User: The target is cytidine deaminase from Oscillospiraceae: MTRQEKERLVQAAREARSRCYAPYSHFAVGAAVQGESGNIYTGCNIECASFSATCCAERVAVYHAVMAGEKCLSAVAVAGGAQGDPVRGRTAPCGICRQVLSEFAASDMTVLMAVSEDAYEEVSLGSLLPMSFGPKDLQDTNDM
The starting nanobody is: EVQLVESGGGLVQAGGSLRLSCVASGITLEDNITAWYRQPPGNERDWVATIYGGALAYADSVKGRFTVSRDNAKNTLYLQMNSLEPEDTATYYCWDMMFAIWGQGTLVTVSS

In silico complex, binder last:
């Protein structure tokens, strides 16, 4: 990805925070994923008092991309902070969402974590999940 | 099994300080949105603070007086409470959003 593409993805994540439903955490998280098509899909946290129904921003973004027909994702950006406030502080994908991302992305997936309105950090998905299990593990078993 | 256990509550005079702890097992606090809530006697549970990764949010009533932090090696969430007021008297709870579990609570009483 180019610097400009990374900055665009992070900005989409920051802007997606405004759509959140966070009456319990009071924390607005936005996420953006990029598919192999180059298209960007956004999500935000949608909380529910029923535990199994709460959705993280990253999951909402992934479901959005999958529903649009994306088969593989190349990058994700995450931005978090107090609801109604600018982005402040580094926010990584949550542990469950790291596993969801690994279903649709290789270990070299670009992960962009906003730290402020103007800055972000970059890591690979593999660095966040060094021992993950995913469809590659099953496909490697079946591939020649 | 996922479990949150609060400790550190007690009786303190107004203007004093306390540090609450929440030890987690079965989850990694760094990877989840976690929060402190409190329930004053005879009232509803009120949100106090949230932490997710390196990002923090505070209720207006506690900004500047309370600090939330996390020790990832101990998988422990802390609430440092300074300049305590009688209105801070409550049972304090640790809450995890992903598993939607509460701790048992720890009672803080602030006397005038």
């Amino acid at each position: 990805m180019t610097r400009q593409e990374k900055e665009r993805l992070v900005q989409a994540a920051r802007e997606a925070r405004s759509r959140c439903y966070a009456p319990y955490s009071h924390f607005a998280v936005g996420a953006a994923v990029q598919g192999e098509s180059g298209n960007i899909y956004t999500g935000c946290n949608i909380e529910c008092a029923s535990f199994s129904a709460t959705c993280c921003a990253e999951r909402v973004a992934v479901y959005h991309a999958v529903m649009a027909g994306e088969k593989c994702l190349s990058a994700v950006a995450v931005a978090g902070g107090a609801q109604g406030d600018p982005v402040r502080g580094r926010t990584a994908p949550c542990g469950i969402c790291r596993q969801v991302l690994s279903e649709f992305a290789a270990s070299d997936m670009t992960v962009l974590m906003a730290v402020s309105e103007d800055a972000y950090e970059e890591v690979s998905l593999g660095s966040l999940l060094p021992m993950s299990f995913g469809p590659k593990d099953l496909q490697d078993t079946n591939d020649m | 099994e996922v479990q949150l256990v609060e400790s550190g509550g007690g009786l303190v005079q107004a203007g004093g300080s306390l540090r609450l702890s929440c030890v987690a097992s079965g989850i990694t606090l760094e990877d989840n949105i976690t929060a402190w809530y409190r329930q004053p006697p005879g009232n509803e549970r009120d949100w106090v603070a949230t932490i997710y990764g390196g990002a923090l949010a505070y209720a207006d009533s506690v900004k500047g007086r309370f600090t939330v932090s996390r020790d990832n090696a101990k998988n422990t969430l802390y609430l440092q409470m300074n300049s305590l007021e009688p209105e801070d008297t409550a049972t304090y709870y640790c809450w995890d959003m992903m598993f939607a579990i509460w701790g048992q609570g720890t009672l803080v009483t602030v006397s005038s």
Where does it sit?

Model: Numbering each chain sequentially, binder Y52 in CDR2 lies among target F27, V29, T91 and C94. Binder Y37, W47 and T50 hydrogen-bond to the backbone of the target's Y24–S25 loop. CDR1 meets target G95 and R98, while CDR3 reaches target E47, F51, T54 and C56. All structures and effects on binding here come from computation, not experiment.

User: For the first round, tell me if M97->K + M98->W + A100->Y compromises binding.

Model: Yes, predicted binding is severely compromised. Originally, M97 rests on target E47 and T54, M98 on target C56 and I96, and A100 on target F51. The variant has no reliable pose, so crowding by the larger rings is only a guess.

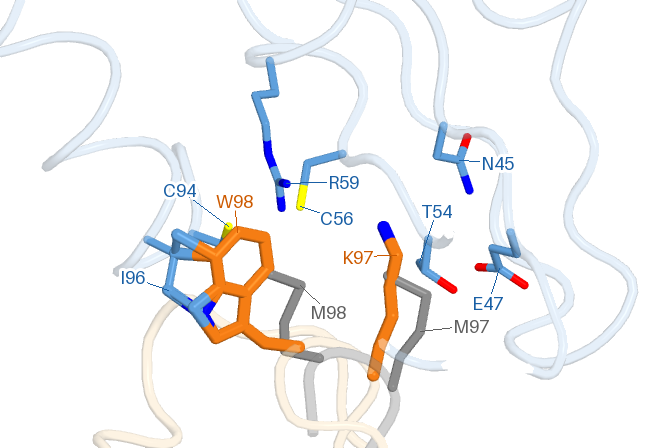
M97->K + M98->W near target E47, T54, C56 and I96, with old side chains gray, new ones orange and target residues blue. Each close-up shows one of several predicted models, with close polar atoms joined by dashes; the text follows the consensus of the predictions, so the two can differ.

User: Is D31->N + A55->P an improvement or a regression over the starting design?

Model: A predicted regression. Asparagine lacks the charge behind D31's salt bridge to target R98, and proline may strain the turn where A55 meets target F27 and G89. The new contacts are too uncertain to tell.

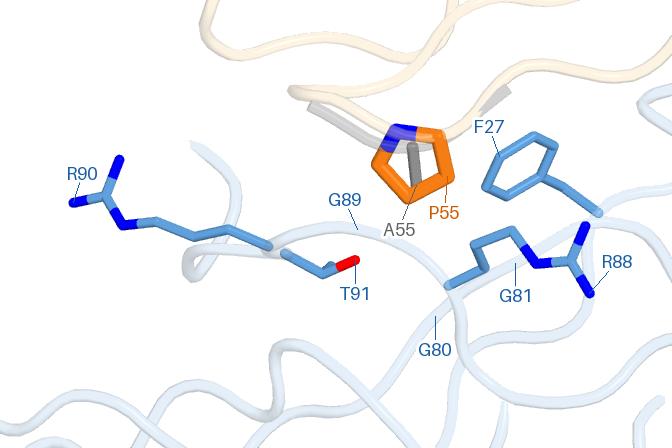
A55->P near target F27, G89 and R90.

User: Does G53->D + L56->F + A100->G favour binding or disfavour it?

Model: Favours it in the prediction, making this the best design so far. G53 only grazes target R90, whereas D53 forms a salt bridge with it, lies against target T91 and hydrogen-bonds to the target's A92 backbone. Binder position 56 stays peripheral, and G100 gives up target F51. The aspartate plausibly drives the gain, though it isn't tested alone.

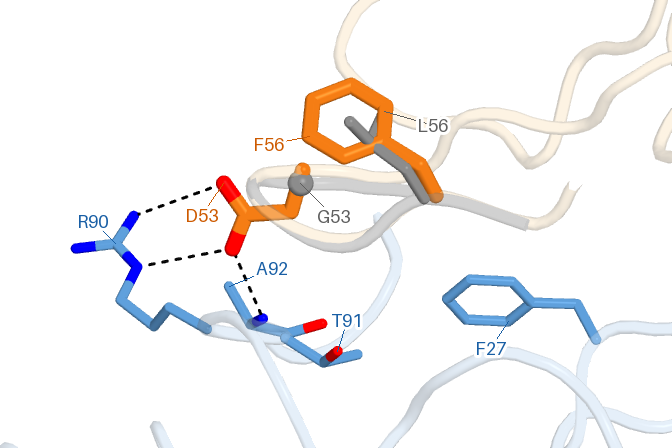
G53->D + L56->F near target F27, R90, T91 and A92.

User: True or false: adding A57->W + W95->F would cost some binding.

Model: True, much of the predicted binding is lost. A57 sits against target A82, and W95 against target Y24 and S25. Tryptophan may not fit at 57, but the variant cannot be placed with confidence.

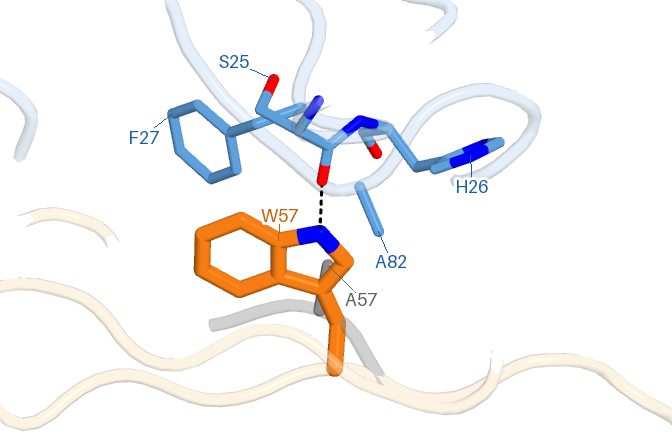
A57->W near target H26, F27 and A82.

User: Would you expect D31->L + T50->G to destabilise the complex?

Model: Yes, I'd expect strong destabilisation. D31 contacts target G95, while T50 hydrogen-bonds to target S25 and touches target F27. No dependable pose emerges, though glycine removes the side chain supporting that loop.

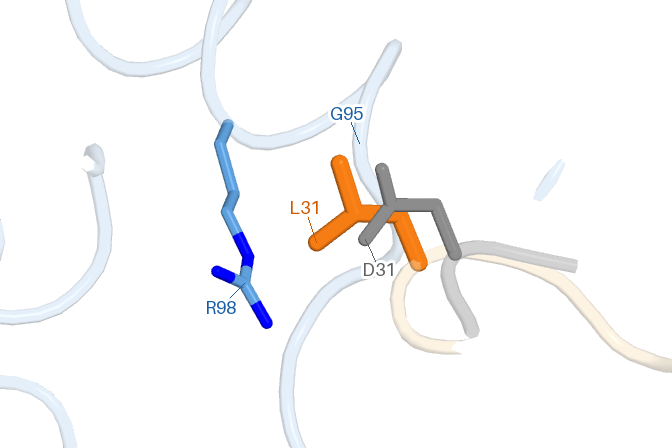
D31->L near target G95 and R98.

User: Is T50->I + M98->E likely to be harmful to binding?

Model: Yes, it is predicted to be very harmful. Isoleucine lacks T50's hydroxyl for bonding to target S25, and glutamate brings charge where M98 meets the target's nonpolar I96. Either could matter; the new geometry is unresolved.

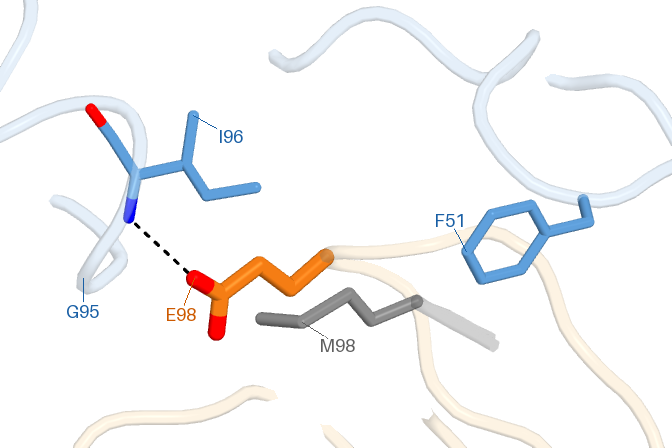
M98->E near target F51, G95 and I96.

User: Tell me if A55->Q + A57->L compromises binding.

Model: Yes, modelled binding is compromised. Q55 keeps alanine's contacts and adds hydrogen bonds to target G80, G89, R90 and T91, and L57 reaches target H26 and F27. However, binder T50 loses its packing against target F27, and D53 against target R90. The larger residues may displace useful neighbours.

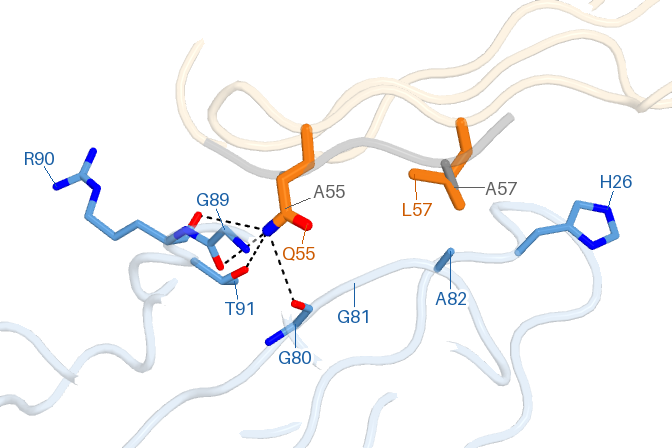
A55->Q + A57->L near target H26, G80, A82, G89 and T91.

User: Is D53->E + M98->F an improvement or a regression over the best design so far?

Model: A large predicted regression. The longer E53 forms salt bridges with target R90 and R98 but loses aspartate's hydrogen bond to target A92. Binder residue 98 shifts from target I96 to C56 and C94. Precise reach may matter more than extra charge pairing, although neither mutation is isolated.

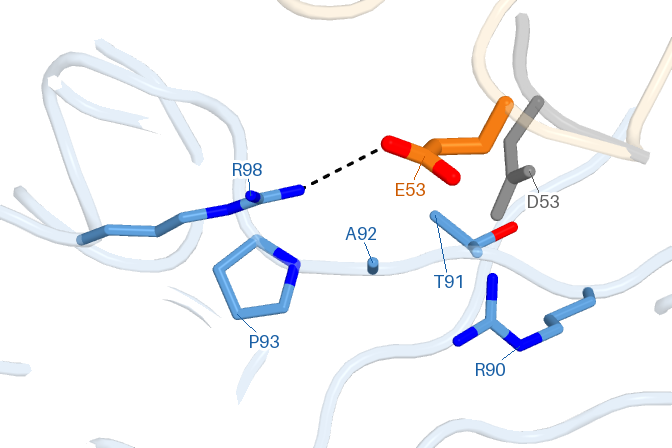
D53->E near target R90, A92 and R98.

User: Does T50->Q + A55->L + M98->W favour binding or disfavour it?

Model: Strongly disfavours it, as computed. All three add bulk where the binder already meets the target, at its S25, F27 and I96. Crowding is plausible, but there is no trustworthy pose to check.

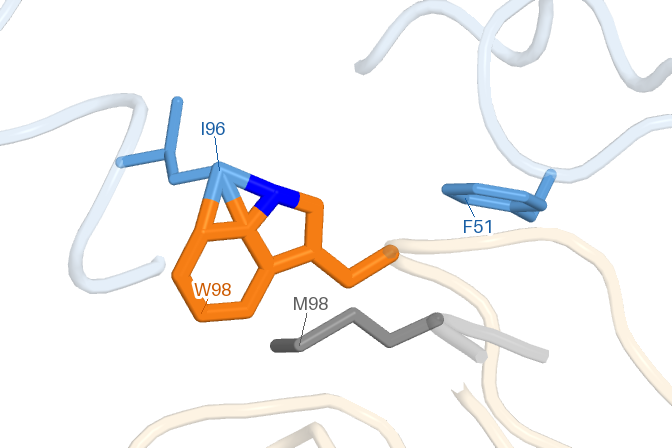
M98->W near target F51 and I96.

User: True or false: G54->L + M97->L would cost some binding.

Model: False; it gains predicted binding, and both mutations carry forward. L54 keeps glycine's backbone hydrogen bond to target R90 and adds packing against that arginine. L97 retains methionine's contacts with target E47 and T54 and also reaches F51. Extra nonpolar contact at either position could explain the gain.

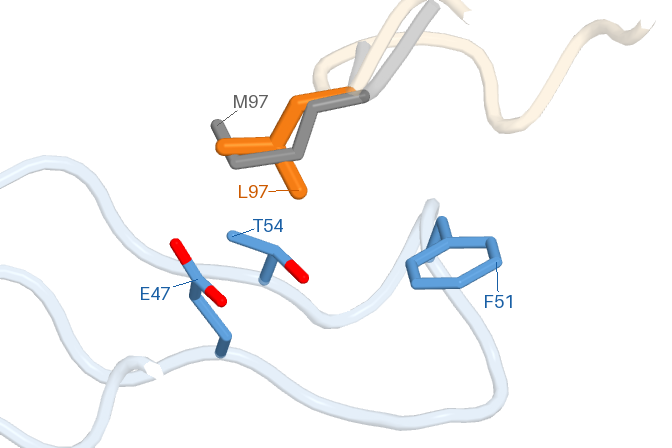
M97->L near target E47, F51 and T54.

User: Would you expect D31->Q + I33->M to destabilise the complex?

Model: No, the modelled complex is stabilised, and this becomes the best design so far. Q31 keeps the backbone bond to target G95, trading the salt bridge with target R98 for packing. Flexible M33 settles against target S25 and F27, which I33 only brushes. That salt bridge appears dispensable in this combination.

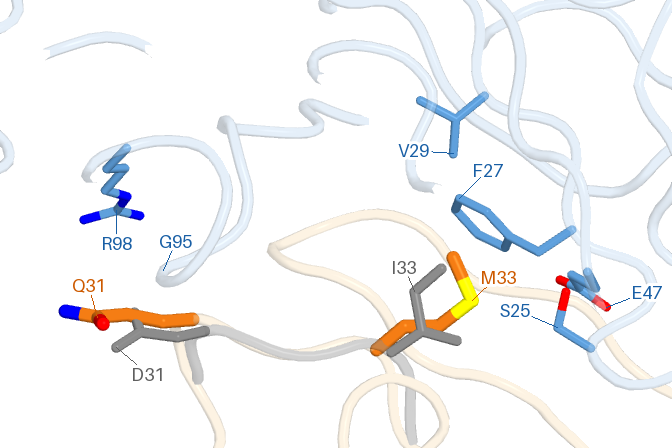
D31->Q + I33->M near target S25, F27, G95 and R98.

User: Is A57->I + F99->G likely to be harmful to binding?

Model: Yes, the predicted harm is large. I57 adds target H26 and F27 to alanine's contact with A82, and F99 has no steady target contact to lose, so the contacts explain little. Glycine might loosen CDR3, where L97 loses target T54.

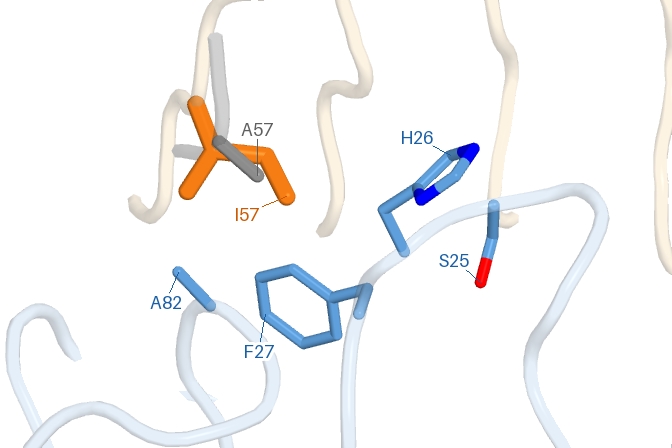
A57->I near target H26, F27 and A82.

User: Tell me if T50->S + L54->M + G100->S compromises binding.

Model: Yes, predicted binding weakens. S50 keeps the hydrogen bond but loses threonine's packing against target S25 and F27, suggesting that the methyl group matters. M54 preserves leucine's contacts, and S100's new hydrogen bond to target A49 does not rescue the variant.

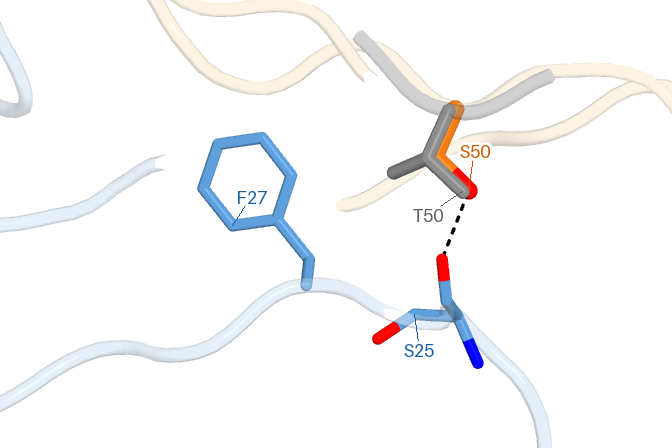
T50->S near target S25 and F27.

User: Is Q31->Y + L54->N + M98->Y an improvement or a regression?

Model: Neither; it is predicted to perform on par and isn't kept. Y31 preserves glutamine's contacts, N54 keeps only the backbone bond to target R90, and Y98 extends from target C56 to T54 and C94. Gains and losses may cancel.

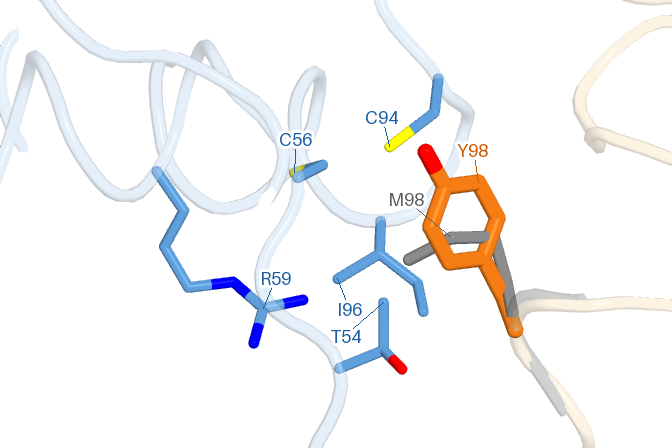
M98->Y near target T54, C56 and C94.

User: Does D53->K + L54->R favour binding or disfavour it?

Model: The prediction strongly disfavours it. Two positive side chains replace residues lying against target R90, including its salt-bridge partner. Repulsion is a reasonable inference, though the variant's placement is uncertain.

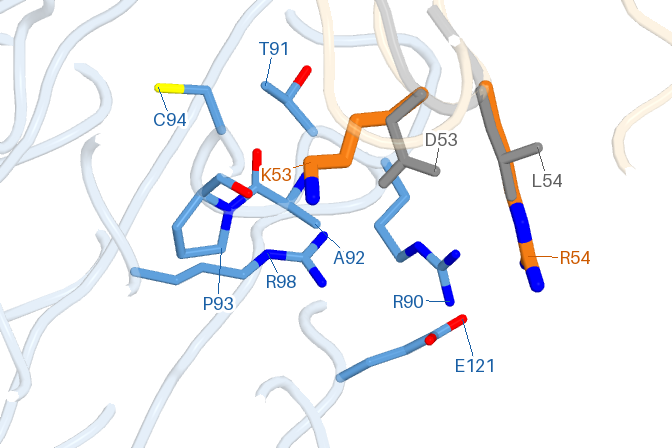
D53->K + L54->R laid onto the earlier design's pose, near target R90, A92 and R98.

User: True or false: Y52->L + A55->V would cost some binding.

Model: True, with a large predicted loss. L52 still touches target F27 and T91 but loses tyrosine's packing against V29 and C94 and its hydrogen bonds to the target's A92 and C94 backbone. V55 keeps alanine's contacts and adds target R90, so the missing tyrosine is the likelier cause.

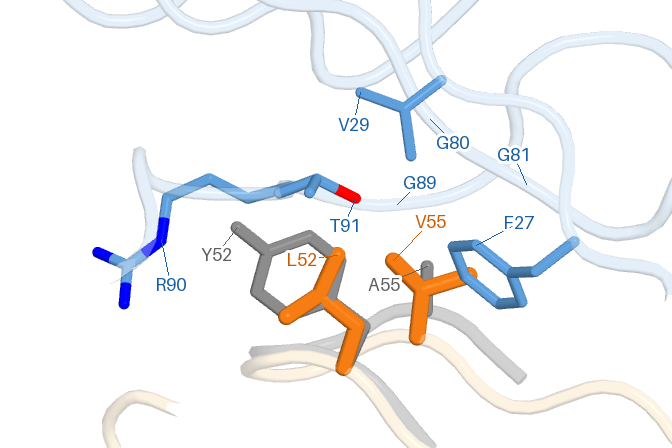
Y52->L + A55->V near target F27, V29, R90 and T91.

User: Would you expect D53->P + G100->D to destabilise the complex?

Model: Yes, I'd expect severe destabilisation. Proline cannot reproduce D53's salt bridge to target R90 or its hydrogen bond to target A92, and D100 adds charge where glycine skims target F51. Without a reliable pose, both explanations are tentative.

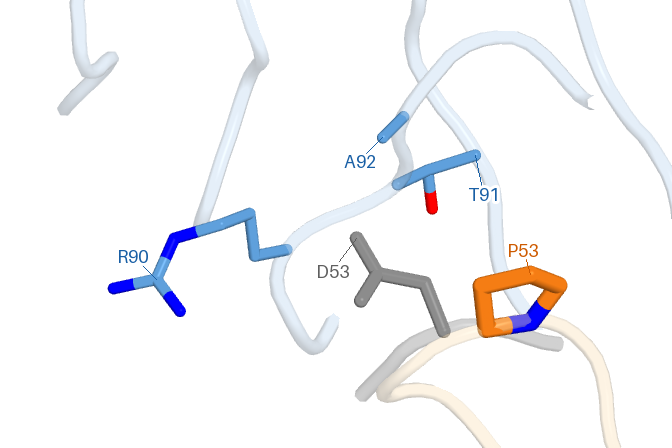
D53->P near target R90, T91 and A92.

User: Which design is best overall, and what does this target want?

Model: The best carries D31->Q + I33->M + G53->D + G54->L + L56->F + M97->L + A100->G, with a confidently modelled interface and far better predicted binding than the start.
Its sequence is: EVQLVESGGGLVQAGGSLRLSCVASGITLEQNMTAWYRQPPGNERDWVATIYDLAFAYADSVKGRFTVSRDNAKNTLYLQMNSLEPEDTATYYCWDLMFGIWGQGTLVTVSS

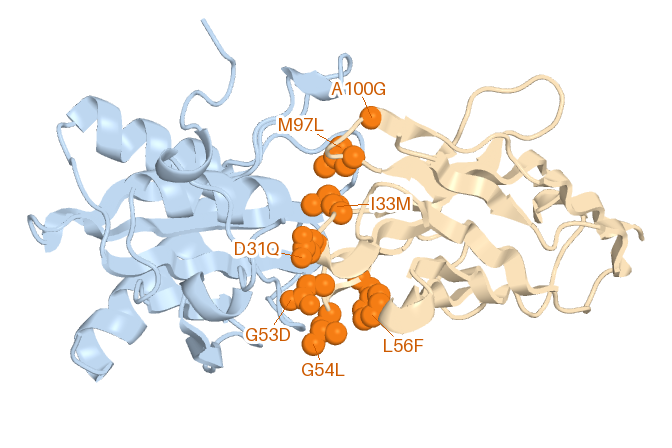
The whole final complex, with the target pale blue, the binder pale orange and the changed side chains as orange spheres.

The predictions favour a CDR2 fitted to the target's R90–C94 loop: tyrosine at 52 for packing and hydrogen bonds, a short acid at 53 for target R90, and leucine at 54 alongside it. Against the target's Y24–F27 stretch, they favour methionine at binder 33 and threonine at 50, supported by aromatic Y37, W47 and W95. Leucine suits binder 97, while 31 holds target G95 through its backbone and accepts several side chains.

Because mutations come in groups, individual preferences remain inferences. The predictions argue against enlarging binder A55 or A57, replacing T50, Y52 or D53, putting tryptophan or glutamate at 98, and bringing positive charge near target R90. Added contacts alone do not ensure better predicted binding.